Scientist: The target is the bacterial ATP-dependent Clp protease adapter protein ClpS.

Target sequence: MSQNDQQGDVATQKKSKTKAQKPRLFKVIFHNDDYTTMEFVVRALEVIFNKSPAEATQIMLRIHKRGQGVAGVYSREVAETKVHQTKEWARQEGHPLMVTMEPE

Starting binder: QEKEFSESEIELFLFLLKIERRLDEIMDRYLKKNYSPEQAQYIKQYIRRGLRRILQRFLEELQ

Backbone model:
């Protein structure tokens, strides 16, 4: 029953065992407003969020009817990137589109 | 969950998207020639808001 002893070992060791038991996923959410064009929203969903035209249509209609809609669900870093890209593109084209993210 | 939107609602939306795109093209050409950038943005916002109101109204009536 003797387990080993590691006394006297002062060398730094690599401890790369990060046990990510489950990836935390985040919803990216578009919020309805009266000024962002419907065309821009559909285009952003297709280009940045890789939605088919049919999916983008459904999401835009949800945004309009419910006040918001989920554009996609991603890891934290991917969601942050997509939020930034969408907001930057919206502002370049003069749209005030509000895009947020929250845990799923 | 069940289908959220009827085929008629989807067809109306796709039609209004085409209208919106054509209006944006026309507005960009006309407004740049005739108004300041600030005035042009103001007019475009009102027109865009009108299209959204039309969509809302028709979705309510086609249910």

All structures and binding changes here are computed, reflecting how a model judges each variant's interface, and none is measured.

The first mutant is E20D/R48Q. The binder's E20 hydrogen-bonds to the target's backbone at M38 and E39, and both old residues touch the target's T37. What happens?

Colleague: It is predicted to bind far worse, with no reliable placement on the target. Aspartate may be too short to reach that backbone, though R48Q could share the blame.

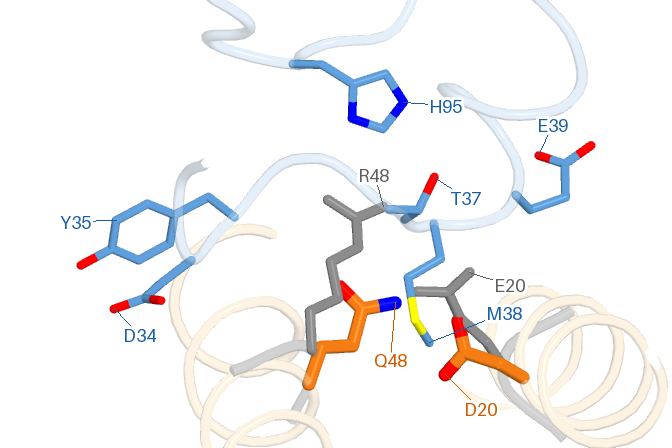
E20D/R48Q laid onto the parent's pose near target T37, M38 and E39, with old side chains gray, new ones orange and target residues blue. Here and below, any dashes link polar atoms that lie close in one sampled model; the text follows the consensus of the predictions, so the two can differ.

Scientist: What about I10V/L17W? I10 grazes the target's T57, Q58 and L61, while L17 rests against its M38 and E39.

Colleague: That is expected to hurt. W17 also reaches the target's V42, but the binder's F13 loses that contact and E20 loses a hydrogen bond. The large ring may crowd its neighbors.

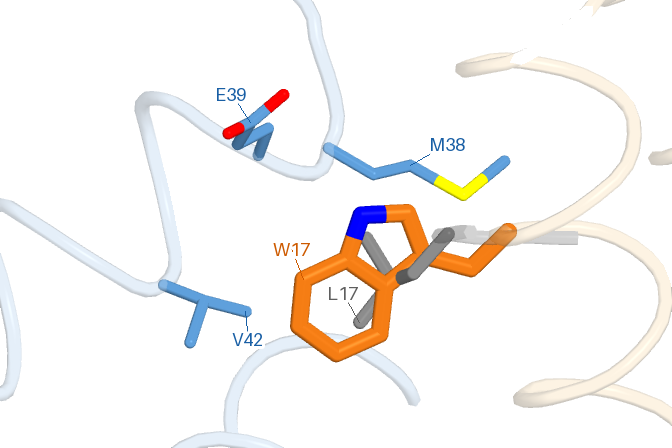
L17W beside target M38, E39 and V42.

Scientist: L17Y/Q45I changes the same leucine, along with a second-helix glutamine lying against the target's Y35.

Colleague: It comes out behind in the prediction. I45 keeps that contact, while Y17 takes over the target's V42 from the binder's F13, again suggesting crowding.

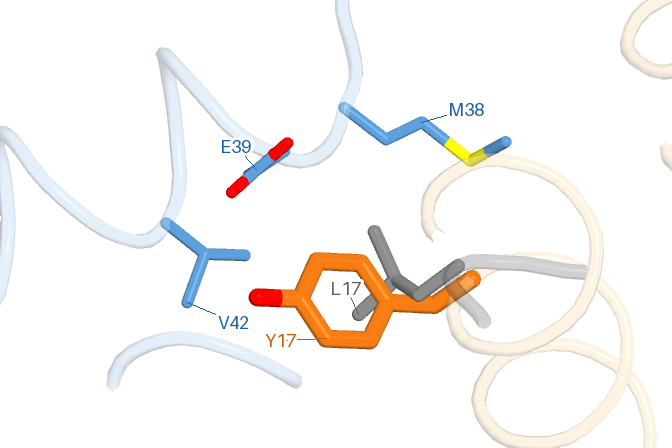
L17Y beside target M38, E39 and V42.

Scientist: And L17E/D24N, where D24 only brushes the target's T37?

Colleague: The pair is predicted to diminish binding. N24 sits much as before, but E17 leaves the target's M38 and E39 for V42. A carboxylate probably suits neither the greasy methionine nor the acidic glutamate.

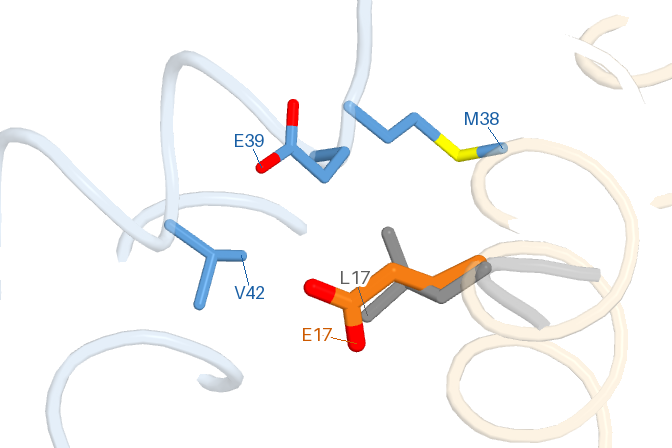
L17E with target M38, E39 and V42.

Scientist: R49K/Q56S alters the second helix. R49 forms a salt bridge with the target's D34, and Q56 leans on its H64.

Colleague: This is predicted to bind far better and becomes the parent sequence. K49 lies against the target's D34 and Y35 without the salt bridge, and S56 hydrogen-bonds to H64. Smaller side chains may let the helix settle more snugly, but neither change can be credited alone.

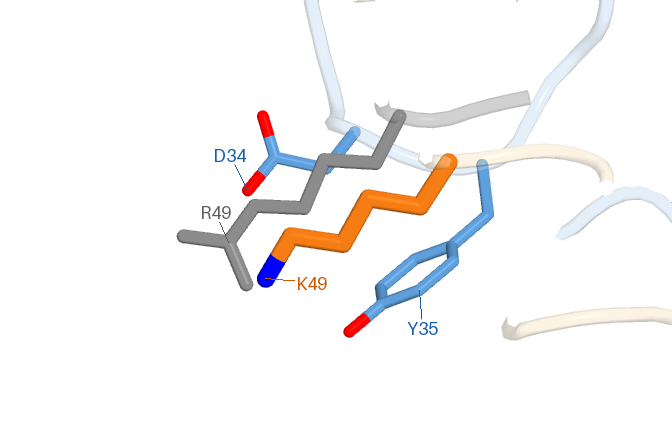
R49K next to target D34 and Y35.

Scientist: How about Q1S/Y46P? Q1 skims the target's R62, and Y46 has no lasting target contact.

Colleague: Predicted binding is essentially unchanged, so the parent stays. Neither new residue engages the target. Proline usually strains a helix, and the contacts don't explain why it is tolerated here.

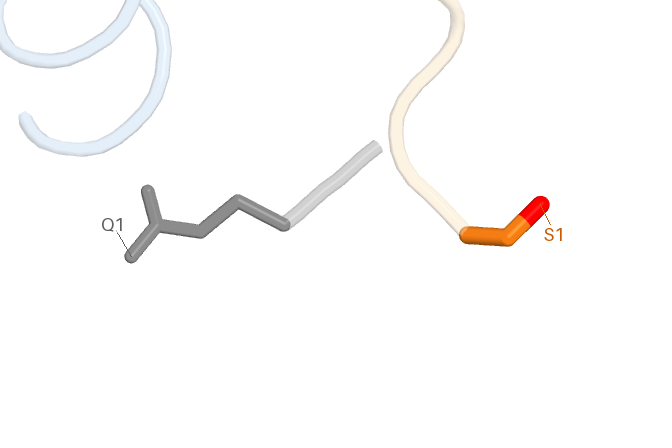
Q1S, with the old binder laid onto the new pose and no target residue near enough to draw.

Scientist: Take R21Y/K49I. R21, in the first helix, pairs with the target's E39 near its R43, and K49 touches its D34 and Y35.

Colleague: That is predicted to destabilize the complex severely. Y21 still touches the target's E39 but cannot form the salt bridge, and I49 retains only Y35. Removing two positive charges beside acidic residues is a plausible cause.

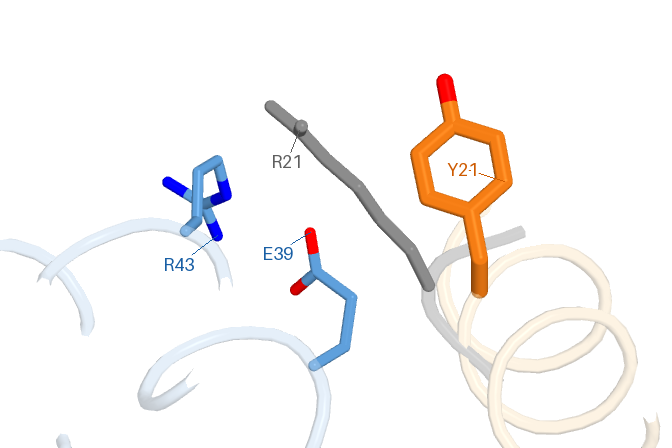
R21Y near target E39 and R43.

Scientist: In D24E/R52K, D24 lightly touches the target's T37. R52 lies against its D34 and Y35, hydrogen-bonding to N32 and the backbone of D33, D34 and T36.

Colleague: This mutant comes out ahead in the prediction, and both changes carry forward. K52 keeps the bonds to the target's N32, D33 and T36 and adds contact with M38, while E24 remains peripheral. Lysine's compact charged tip may fit this loop better, though its effect isn't isolated.

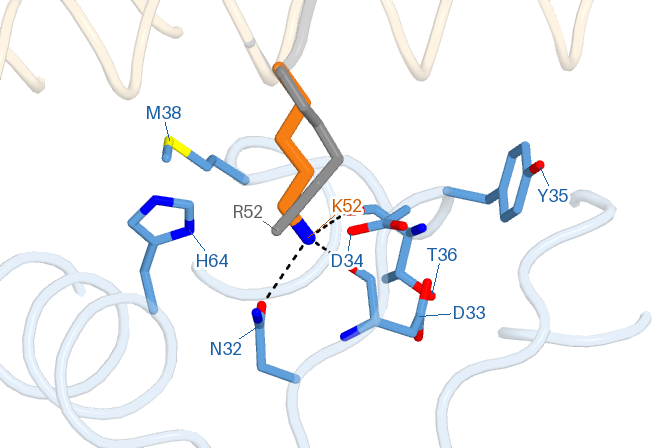
R52K among target N32, D33, D34, Y35, T36, M38 and H64.

Scientist: Then E20K/K49Y? E20 now touches the target's E39 and bonds to its backbone, and K49 still meets its D34 and Y35.

Colleague: It is expected to hurt badly, and the model finds no convincing bound arrangement. Lysine cannot accept hydrogen bonds from backbone amides as glutamate can, and tyrosine removes a charge near the target's D34. Either could matter.

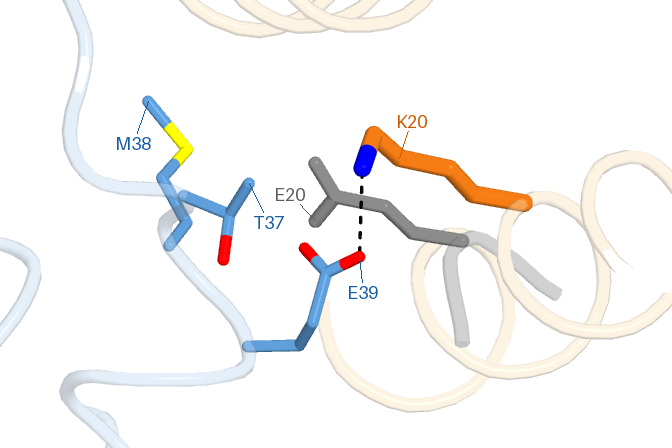
E20K with target T37, M38 and E39.

Scientist: R21S/K52R replaces the arginine paired with the target's E39 and the lysine bonded to its N32, D33 and T36.

Colleague: The prediction puts it far behind. R52 makes the same contacts as lysine, whereas S21 loses the salt bridge. That points toward position 21, although the return to arginine may also cost something.

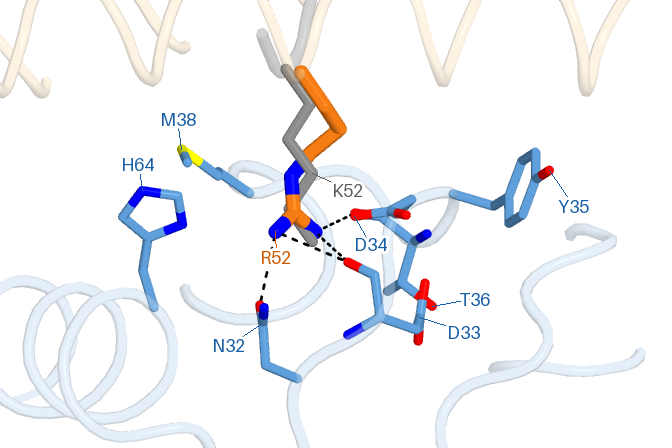
K52R among target N32, D33, D34, Y35, T36, M38 and H64.

Scientist: What of F13A/L16Y in the first helix? F13 now contacts just the target's L61, and L16 has no steady partner.

Colleague: Together they are predicted to boost binding, giving a new parent sequence. A13 still reaches the target's L61, and Y16 settles against its M38. Shrinking one side chain may make room for the other to cover that hydrophobic patch.

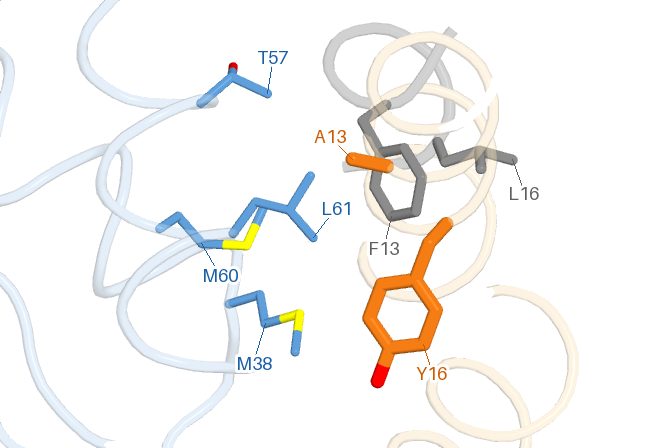
F13A/L16Y facing target M38, T57, M60 and L61.

Scientist: In L14Y/N34Y, the binder's L14 grazes the target's T57, and the binder's N34 makes no regular contact.

Colleague: The prediction hardly moves, and the parent stands. Y14 rests more fully on the target's T57, while Y34 finds no partner. Extra contact at this edge seems to add little.

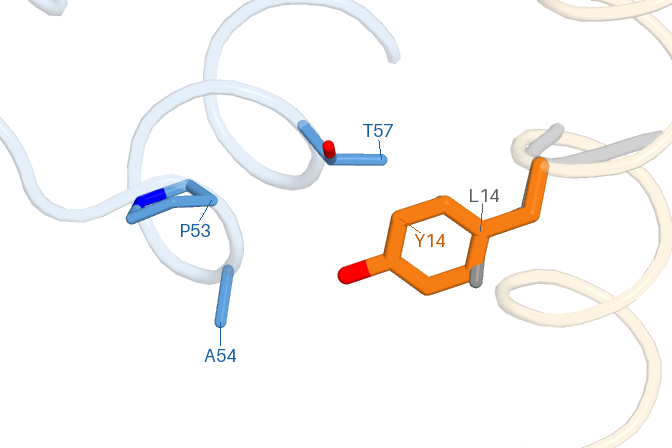
L14Y near target P53, A54 and T57.

Scientist: And E2L/Q45N? E2 has no consistent target contact, while Q45 touches the target's Y35 and hydrogen-bonds to its G94 backbone.

Colleague: Predicted binding stays level. L2 remains unengaged, and the shorter N45 keeps the target's Y35 but loses the bond to G94, which therefore looks dispensable.

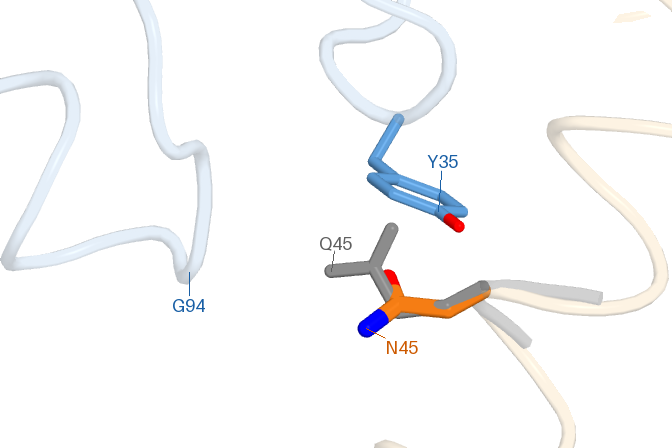
Q45N beside target Y35 and G94.

Scientist: L17F/L55V changes two leucines. L17 now contacts the target's M38, E39, V42 and M60, and L55 meets its M38 and H64.

Colleague: A large loss of binding is predicted. F17 gives up the target's M38 and M60, and V55 no longer reaches H64. Both remain hydrophobic, so shape is the likely problem.

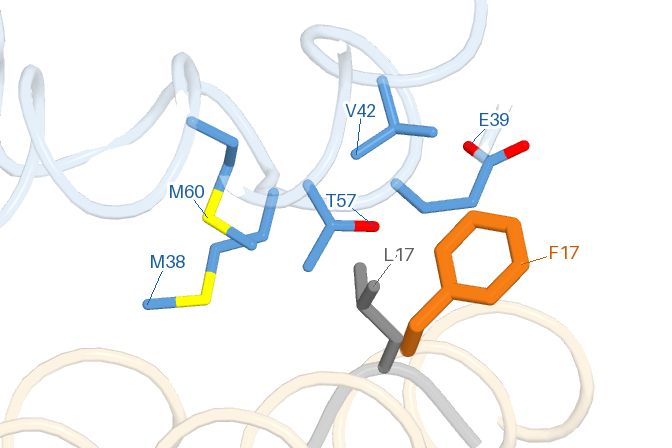
L17F among target M38, E39, V42, T57 and M60.

Scientist: I10M/Q45N repeats that glutamine change beside the target's Y35 and G94. I10 just brushes its Q58 and L61.

Colleague: It ties with the parent in the prediction. M10 lies against the target's T57 and Q58, and N45 again drops the G94 bond. Both positions appear forgiving.

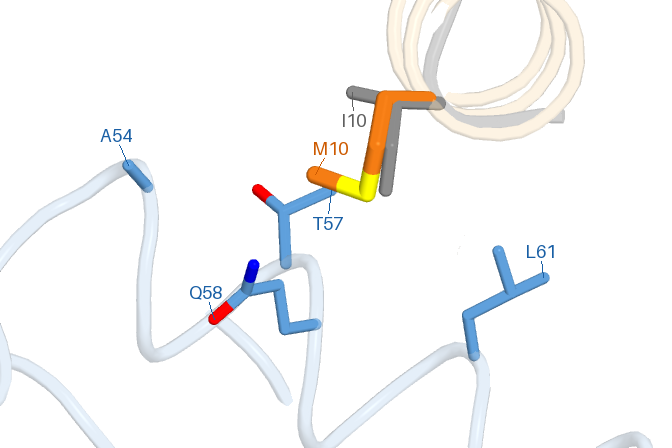
I10M near target A54, T57, Q58 and L61.

Scientist: What about E9D/L55F? E9 forms a salt bridge with the target's K65, and L55 touches its M38 and H64.

Colleague: No real difference is predicted, so neither is kept. D9 loses the bridge, while F55 holds both contacts and adds the target's L61. The binder's R21 also regains a bridge to the target's E39, so gains and losses may cancel.

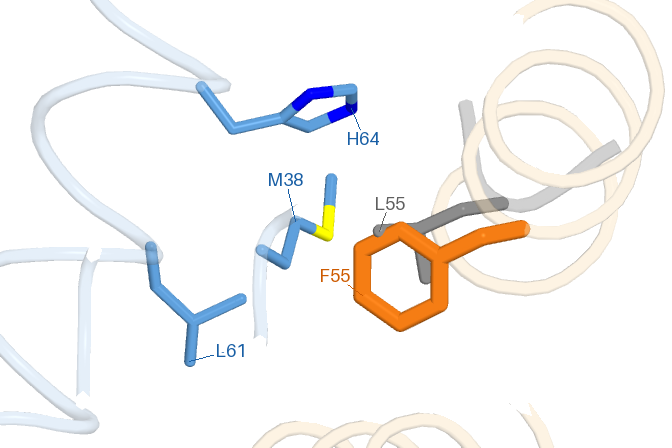
L55F against target M38, L61 and H64.

Scientist: Consider E4R/E20A. E4, in the opening loop, pairs with the target's R62 and R66. E20 touches its T37 and bonds to the M38 and E39 backbone.

Colleague: That is predicted to destabilize the complex greatly. R4 trades the target's arginines for E55 and Q58, probably through charge repulsion, and A20 cannot make the backbone bonds. Every mutant replacing E20 fares very poorly, though each carries a second change.

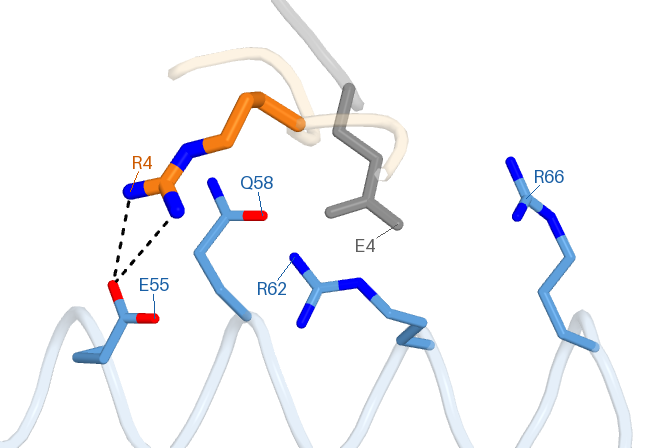
E4R with target E55, Q58, R62 and R66.

Scientist: And K52Y/L59I? K52 bonds to the backbone of the target's D33 and T36 and touches D34 and M38, while L59 meets its L61 and K65.

Colleague: It is predicted to bind much worse. Y52 hydrogen-bonds to the target's N32 and H64 instead of that backbone, and I59 exchanges L61 for M38 and H64. A neutral ring probably cannot replace a positive tip among backbone carbonyls and aspartates.

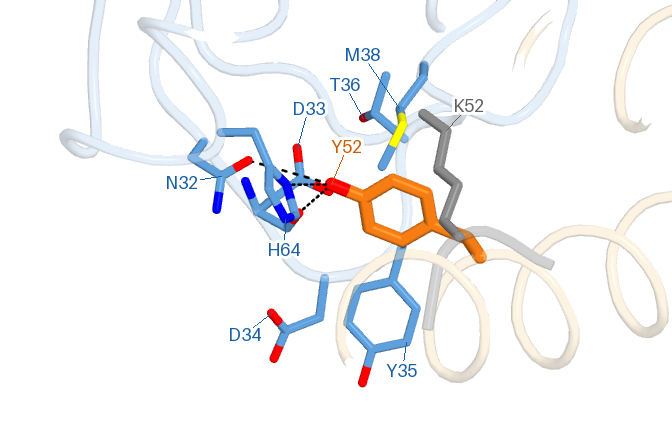
K52Y, with the old binder laid onto the new pose, near target N32, D33, D34, Y35, T36, M38 and H64.

Scientist: Which design ends up best overall?

Colleague: The one carrying F13A/L16Y/D24E/R49K/R52K/Q56S, which is predicted to bind far better than the start, with a confidently modelled interface.

Final binder: QEKEFSESEIELALFYLKIERRLEEIMDRYLKKNYSPEQAQYIKQYIRKGLKRILSRFLEELQ

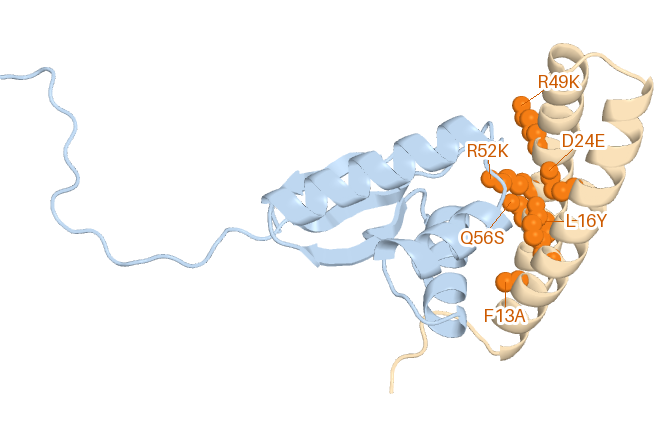
The final complex, with the target pale blue, the binder pale orange and side chains that differ from the start as orange spheres.

Scientist: So what does this target want from a binder?

Colleague: Since changes come in pairs, individual preferences are inferences. The predictions favor glutamate at binder position 20, reaching the target's M38 and E39 backbone, and lysines at 49 and 52 beside its acidic D33–T36 loop. Around the target's M38 and L61 they favor hydrophobic cover from the binder's L17, L55 and L59, with a small A13 accompanying Y16. The binder's S56 supplies a hydrogen bond to the target's H64, and its acidic E4 complements the target's R62 and R66. The binder's R21 also looks worth keeping, although its salt bridge comes and goes.

The predictions disfavor aromatic or acidic side chains at 17, shortening or reversing the charge of E20, and removing the positive charge at 21, 49 or 52. Binder positions 1, 2, 10, 14, 34 and 45 seem to offer more freedom.